The target is a ferredoxin subunit of a nitrite reductase or ring-hydroxylating dioxygenase from Sphingomonas sp. YR710: MIPWSAGTVSERPEAIDEHVSLVPIGIAGRPFGCPGTGRVMTFTRVCGIDDVGPLGKNSFYLMDVGIEVLILRDRQGVMRAFEGVCPHEDYPLVEGHFDGSTITCAAHGWIIDGITGKGVSPASCRIAAYPLKVEGGDIFVDFDNQLEN

The starting binder is a nanobody, numbered sequentially along its chain: DVQLVESGGGLVHPGGSLRLSCAASGRLEDFDATGWFRQAPGKDREFVAAIRNKRGRTYYADSVQGRFTISRDNDKNSVYLQMNSLKPEDTAVYYCAARDPKNRGLGEPRSIYWGRGTQVTVSS

This is the structural model for those sequences.
Amino acid sequence: MIPWSAGTVSERPEAIDEHVSLVPIGIAGRPFGCPGTGRVMTFTRVCGIDDVGPLGKNSFYLMDVGIEVLILRDRQGVMRAFEGVCPHEDYPLVEGHFDGSTITCAAHGWIIDGITGKGVSPASCRIAAYPLKVEGGDIFVDFDNQLEN
Amino acid sequence: DVQLVESGGGLVHPGGSLRLSCAASGRLEDFDATGWFRQAPGKDREFVAAIRNKRGRTYYADSVQGRFTISRDNDKNSVYLQMNSLKPEDTAVYYCAARDPKNRGLGEPRSIYWGRGTQVTVSS
């Protein structure tokens, strides 16, 4: 069964809007999907591209998937999606500091690599990282296919 | 088995206020979040507001930001939605929802418990 927003509410259907998809149209204009791993890529709309400024961060709670997601925009303009709570005590990372490379949690100063989601201090921690794409001015995240880190 | 019972819906003139209540049979602290969705006739159900269990953080749809306030009372096991400056566009059935912390991601159909809904009508 798919989550609420994917199954009951169309957040940003490409079929309704004439905006050009930022994801290349596959063979013969086929729908989204990544058949290479046998997994289905299920992207959920999170926010608009303008909701995350240069060297910025923002977080969103998607109740239908049960995840608080942190969107970062680094020095090179690359956007990445991570689990948005600190692994120590679930403190919201968006309230911390992002310098374009690392995220420092406001509560106890845990430092996390903003590219990989791996802990810098302590090195034993990590936050989940998720595939992200930009389409039609919107940011989409695949919560079912967590990136290796 | 979790039950959610909404109350406080009704008819109100534009610019008016209503306060919705949602009583839960389970402990609110045991859910990841509780919140409100709404569905107008002929439209898709949409997110309105949520309050997370951890740290009590609140989240709102853009269309209600600044007008609606979600809150909870753990002693009464209840979640509330204060709706101010109501507009005809707010007319909908409002559903209380609770998110199970044990089920994350897509593919878990029992991730959200739903109330039966309460009608809110904003009309002249």
């Amino acid at each position: 069964m798919i989550p609420w927003s994917a199954g009951t509410v169309s957040e940003r259907p490409e079929a309704i809007d004439e905006h050009v998809s930022l994801v290349p149209i596959g063979i013969a204009g086929r729908p989204f999907g990544c058949p290479g791993t046998g997994r289905v890529m299920t992207f959920t709309r999170v926010c608009g591209i303008d909701d995350v400024g240069p060297l910025g961060k923002n977080s969103f709670y998607l109740m239908d998937v049960g995840i608080e997601v942190l969107i970062l925009r680094d020095r090179q303009g690359v956007m990445r999606a991570f689990e948005g709570v600190c692994p120590h005590e679930d403190y919201p990372l968006v309230e911390g500091h992002f310098d374009g490379s690392t995220i420092t949690c406001a509560a106890h100063g845990w430092i996390i690599d903003g590219i990989t989601g791996k802990g810098v201090s302590p090195a034993s921690c990590r936050i989940a990282a998720y595939p992200l794409k930009v389409e039609g001015g919107d940011i989409f995240v695949d919560f079912d296919n967590q990136l290796e880190n | 088995d979790v039950q959610l019972v909404e109350s406080g819906g009704g008819l109100v003139h534009p610019g008016g206020s209503l306060r919705l209540s949602c009583a839960a049979s389970g402990r609110l602290e045991d859910f990841d979040a509780t919140g409100w969705f709404r569905q107008a006739p002929g439209k898709d159900r949409e997110f309105v507001a949520a309050i997370r269990n951890k740290r009590g953080r609140t989240y709102y749809a853009d269309s209600v930001q600044g007008r609606f306030t979600i809150s909870r009372d753990n002693d009464k096991n209840s979640v509330y939605l204060q709706m101010n400056s109501l507009k005809p566009e707010d007319t909908a059935v409002y559903y209380c929802a609770a998110r199970d912390p044990k089920n994350r991601g897509l593919g878990e159909p029992r991730s959200i418990y739903w109330g039966r809904g309460t009608q809110v009508t904003v009309s002249s």

The site on the target is rich in acidic residues. Tyr61, Gly66 and Glu68 lie on strands, one loop carries Met63, Asp64 and Val65, and another runs through Glu89, Asp90, Tyr91 and Pro92. Of the binder's three recognition loops, CDR1 meets Tyr61, CDR2 spans Tyr61, Glu68 and the Asp90 loop, and CDR3 lies along the stretch from Met63 to Gly66.

All structures and outcomes here are computed, and none comes from an assay. Each trial mutates the current lead, meaning the best design so far, and is compared with it.

Does T58A compromise binding relative to the starting design? No, it is predicted to roughly match it. The binder's Thr58 is in CDR2, between two residues that contact the target, but neither it nor the smaller alanine makes a lasting contact. The pose shifts, and the starting design remains the current lead.

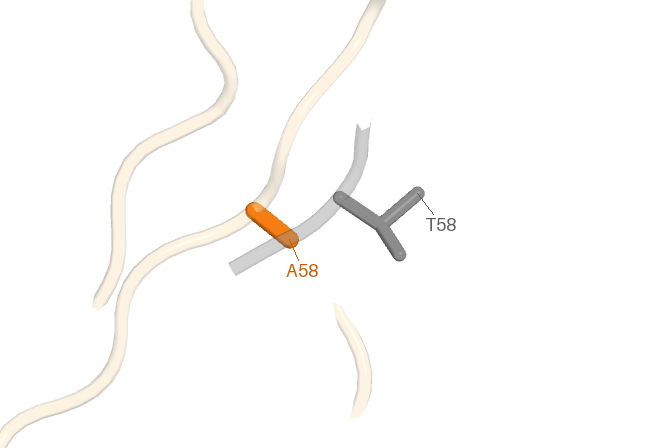
T58A has no target residue near enough to draw; in the close-ups, the old side chain is gray, the new one orange and target residues blue. Only one of the repeated predictions is pictured each time, with dashes for its possible hydrogen bonds; a bond that most other predictions lack is treated as absent in the text.

Does L106F+G107N improve binding, or is it a liability? It is a severe liability in the prediction. In CDR3, Leu106 makes a backbone hydrogen bond to the target's Asp144, and Gly107 grazes the target's Met1. The variant cannot be placed reliably on the target. A bulkier ring or the loss of glycine's flexibility might distort the loop, but the two effects cannot be separated, and both mutations are dropped.

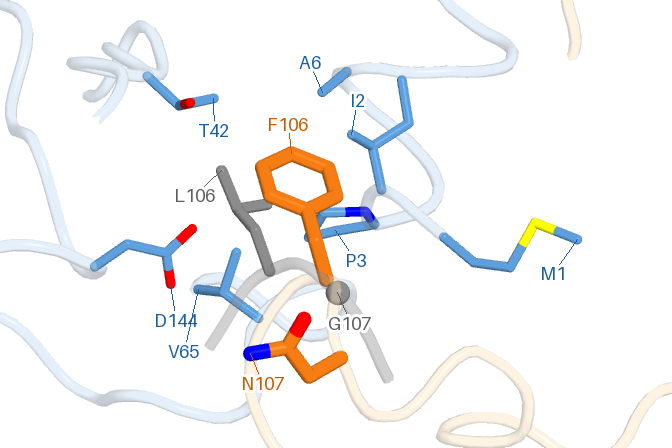
L106F+G107N is laid onto the earlier pose, near target residues including Met1, Val65 and Asp144.

Could R52N give the binder a tighter hold on the target? No, the predicted hold stays similar. Arg52 in CDR2 rests against the target's Tyr61 and forms a salt bridge with its Glu68, while the short, neutral asparagine has no persistent contact. The variant adopts a different pose, so the tie says little about whether the original arrangement can spare those interactions. Arg52 stays.

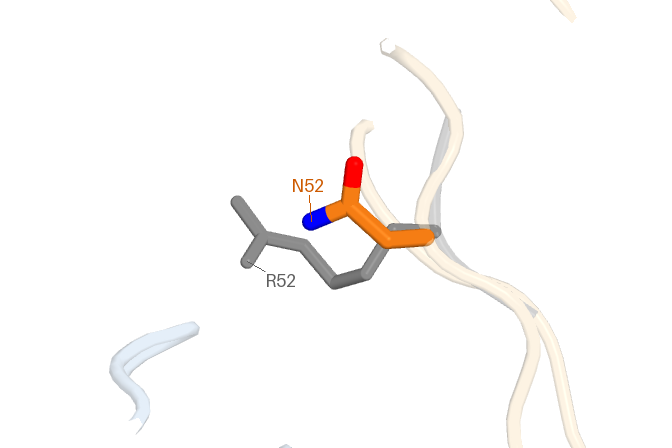
R52N is shown with the old binder laid onto the new pose and no target residue close enough to draw.

Is the R104F+P109W variant better, worse or the same as the current lead? Its predicted binding is far worse. In CDR3, Arg104 skims the target's Val65, Gly66 and Glu83, and Pro109 sits against the target's Met1. With two large aromatics in their place, no dependable pose emerges. Losing a positive charge near an acid, or a proline that shapes the loop, could be responsible. Neither mutation is kept.

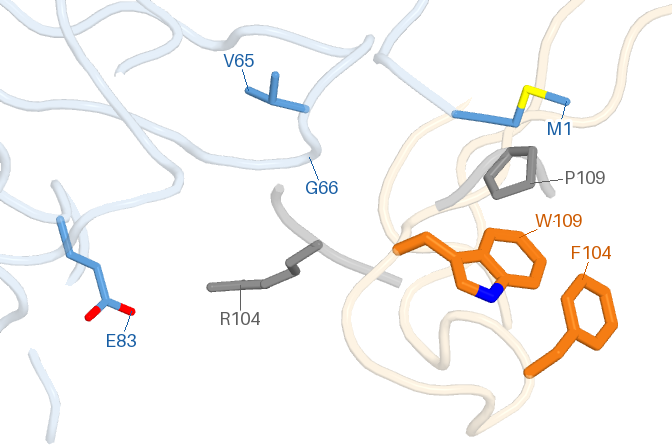
R104F+P109W is laid onto the earlier pose beside the target's Met1, Val65, Gly66 and Glu83.

R99M+I112L: keep or toss? Keep, since predicted binding improves. Arg99 in CDR3 lies against the target's Met63, Val65 and Gly66 and hydrogen-bonds to the backbone of Asp64 and Val65. Methionine retains only the Gly66 contact. Later in the same loop, Ile112 just brushes the target's Trp4, Met63 and Asp64, whereas leucine settles against Met63 and Asp64. The pose shifts, and the binder's Arg104 now rests on Gly66.

Better nonpolar packing around Met63 may outweigh the lost hydrogen bonds, although neither mutation can be credited alone. This variant becomes the current lead.

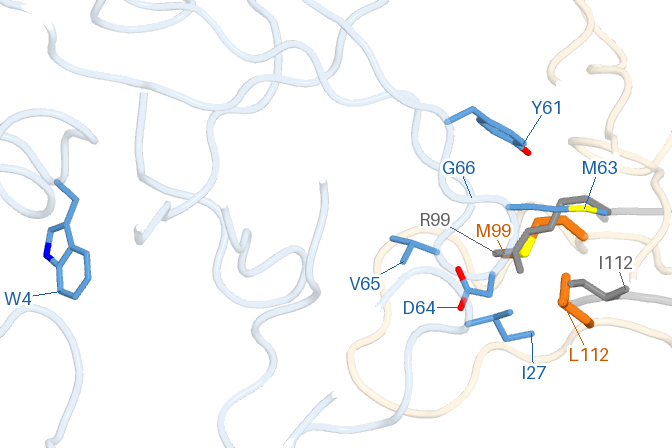
R99M+I112L is shown with target residues including Trp4, Met63, Asp64, Val65 and Gly66.

Would A50D+G107K hurt how this binder sticks to the target? Yes, it is predicted to hurt badly. Ala50 in CDR2 fits against the target's Tyr61, and Gly107 in CDR3 now lightly touches the target's Asp144. The variant has no trustworthy pose. Aspartate would put a negative charge against an aromatic ring in an already acidic site, and lysine removes a glycine the loop may need. Either could explain the result, and both are discarded.

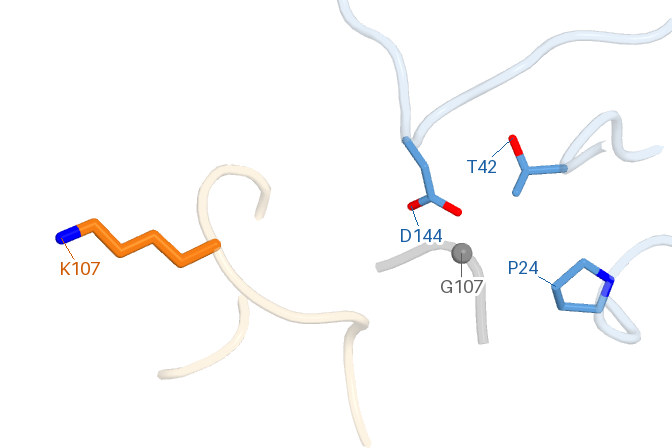
G107K is laid onto the earlier pose near the target's Pro24, Thr42 and Asp144.

Does T34A compromise binding relative to the current lead? Yes, the prediction is that it does. Thr34 in CDR1 makes only glancing contact with the target's Met63, as does alanine, so the direct contacts do not explain the loss. The pose shifts and the binder's Arg104 leaves the target's Gly66, suggesting that threonine may help position the loops. Thr34 is retained.

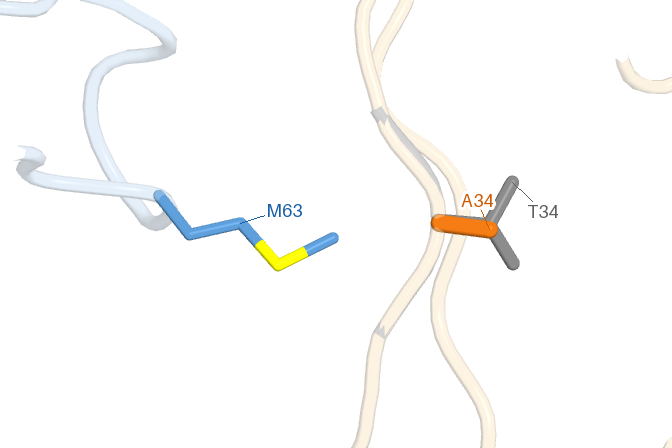
T34A is shown by the target's Met63, with the old binder laid onto the new pose.

Does R55Y improve binding, or is it a liability? It improves predicted binding. Arg55 in CDR2 leans on the target's Tyr91 without forming a salt bridge. In a shifted pose, tyrosine lies against Asp90, Tyr91 and Pro92 and hydrogen-bonds to the backbone of Glu89. A broad ring with a polar tip seems to suit this target loop better than a flexible, charged chain, despite the nearby acids. R55Y joins the current lead.

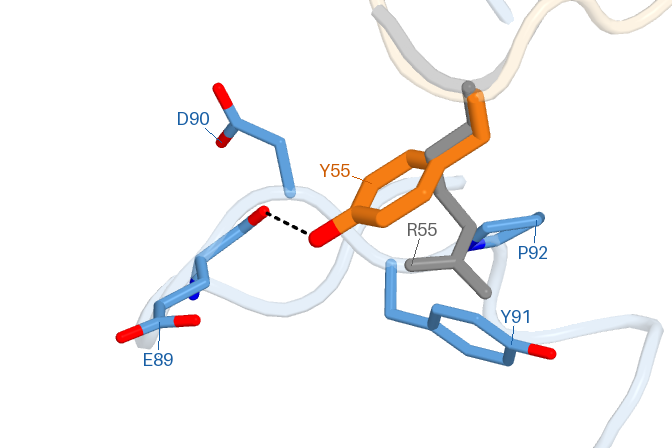
R55Y is shown with the target's Glu89, Asp90, Tyr91 and Pro92, with the old binder laid onto the new pose.

Could P101I give the binder a tighter hold? No, the modelled hold is about the same. Pro101 in CDR3 has no stable contact, and isoleucine only just reaches the target's Gly66. As the pose shifts, the binder's Tyr55 loses its packing with Pro92, and its Leu112 with Met63. The new touch brings no net benefit, so proline stays.

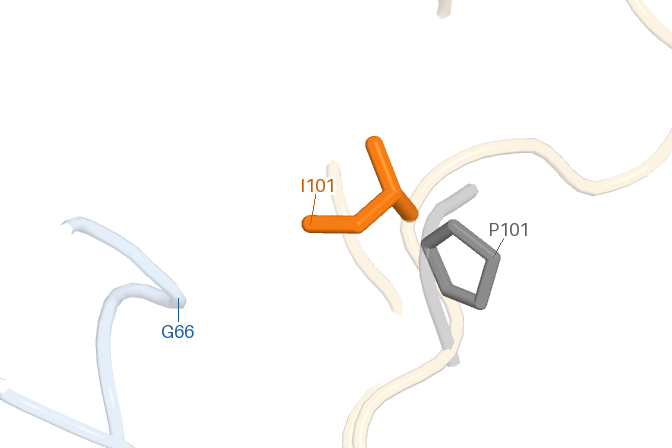
P101I is shown beside the target's Gly66.

For binding, is the R104K variant better, worse or the same as the current lead? It is predicted to be much the same. Arginine and lysine at this CDR3 position both lie against the target's Gly66, though the pose moves. Either long, positive side chain apparently serves, and the current lead keeps Arg104.

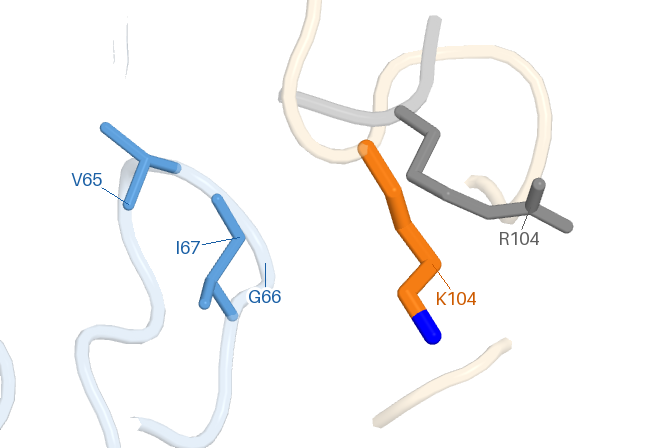
R104K is shown with the target's Val65, Gly66 and Ile67.

R52K+R110K: keep or toss? Either would do, as predicted binding is essentially unaffected. Lys52 in CDR2 preserves arginine's packing with the target's Tyr61 and its salt bridge to Glu68. At position 110 in CDR3, neither residue engages the target steadily. The binder's Tyr59 trades packing against Glu68 for packing against the target's Val9. With no overall gain, the pair is not carried forward.

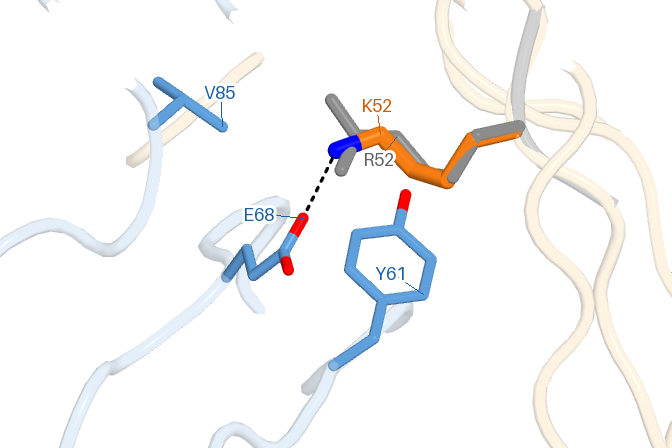
R52K is shown near the target's Tyr61, Glu68 and Val85, with the old binder laid onto the new pose.

Would Y55T hurt how the binder sticks? Yes, it is expected to hurt. Tyr55 covers the target's Asp90, Tyr91 and Pro92 and hydrogen-bonds to the Glu89 backbone, while threonine, in a shifted pose, merely grazes Asp90. Both have a hydroxyl, so the ring's reach and surface are probably what matter. Tyr55 stays.

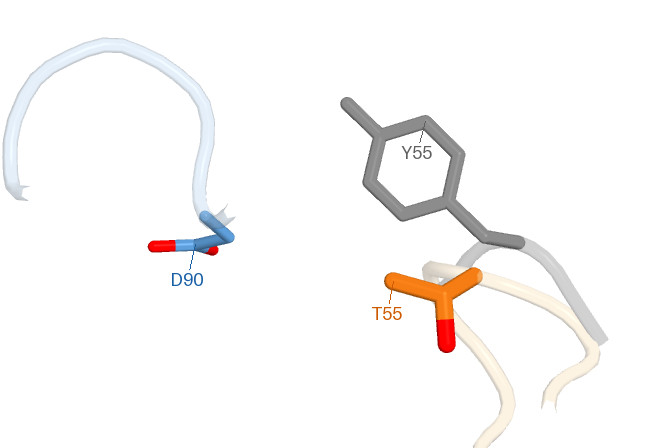
Y55T is shown by the target's Asp90, with the old binder laid onto the new pose.

Does L112N compromise binding relative to the current lead? Yes, and the predicted loss is large. Leu112 in CDR3 nestles against the target's Met63 and Asp64, which asparagine hardly reaches. The two side chains are similar in size, so the likely problem is a polar amide where methionine favors a nonpolar partner. Leucine is retained.

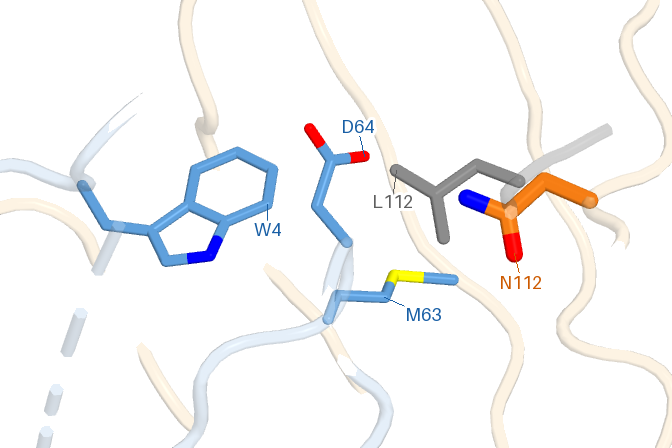
L112N is shown with the target's Trp4, Met63 and Asp64.

Does R52N, made on the current lead, improve binding or is it a liability? It is predicted to be a major liability. Arg52 still lies against the target's Tyr61 and pairs with Glu68, and with asparagine the complex has no credible pose. The same mutation was neutral in the starting design, where the binder took up a different pose. Perhaps the later design lacks that alternative and depends more on the salt bridge. The mutation is rejected.

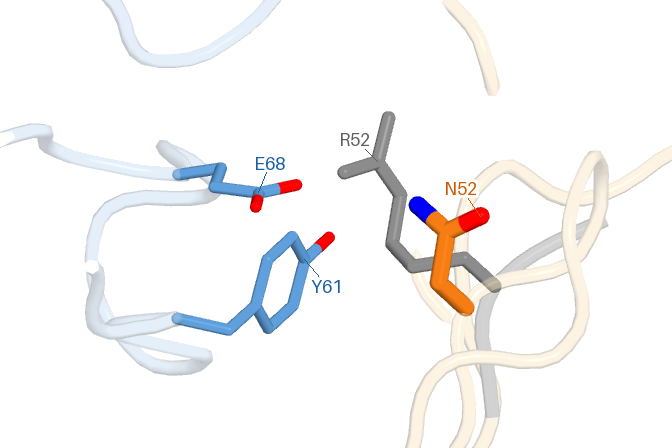
R52N is shown with the target's Tyr61 and Glu68.

Could R52K on its own give the binder a tighter hold? Yes, a tighter hold is predicted. Like arginine, lysine rests against the target's Tyr61 and forms a salt bridge with Glu68, so the gain seems to come from the accompanying shift in pose. The binder's Met99 now meets Met63, its Lys102 forms a salt bridge with Glu83, and its Arg110 hydrogen-bonds to the Gly66 backbone. That last contact may explain why R52K brought no gain when Arg110 was also replaced. R52K is kept.

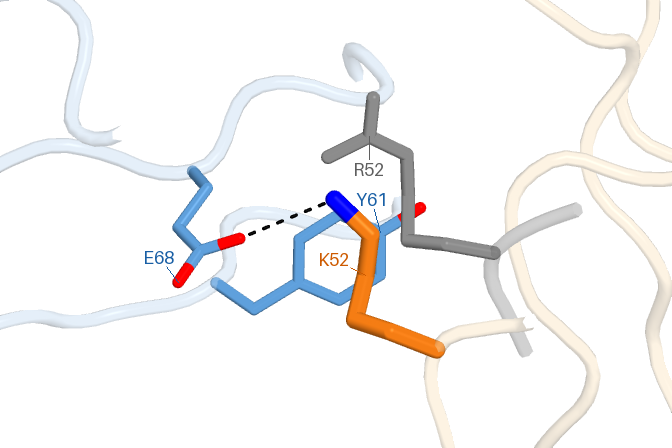
R52K is shown with the target's Tyr61 and Glu68.

The best design overall is R52K+R55Y+R99M+I112L, with a confidently modelled interface and far better predicted binding than the start: DVQLVESGGGLVHPGGSLRLSCAASGRLEDFDATGWFRQAPGKDREFVAAIKNKYGRTYYADSVQGRFTISRDNDKNSVYLQMNSLKPEDTAVYYCAAMDPKNRGLGEPRSLYWGRGTQVTVSS

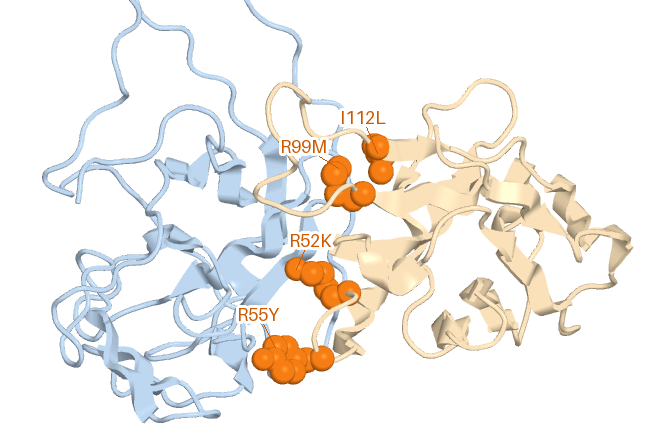
The final complex shows the target in pale blue and the binder in pale orange, with side chains that differ from the start as orange spheres.

The predictions favor a binder that engages three parts of this target. Around the target's Tyr61 and Glu68, they favor a long, positive side chain at binder position 52, with lysine best when Arg110 is present. The binder's Asp32, Ala33, Ala50 and Tyr59 also gather around Tyr61. At the target's Glu89 to Pro92 loop, they favor tyrosine at position 55, flanked by Lys54 and Arg57, which pair with the target's Asp90 and Glu95. Around the target's Met63, they favor nonpolar side chains: Leu112 and Met99, alongside the framework's Phe37 and Phe47.

The predictions argue against shrinking the binder's Tyr55 or Thr34, putting a polar residue at 112, or removing the charge at 52 in the improved design. Aromatics in the middle of CDR3, replacements for Gly107 and an acid at 50 also call for caution, though these were tried only in pairs.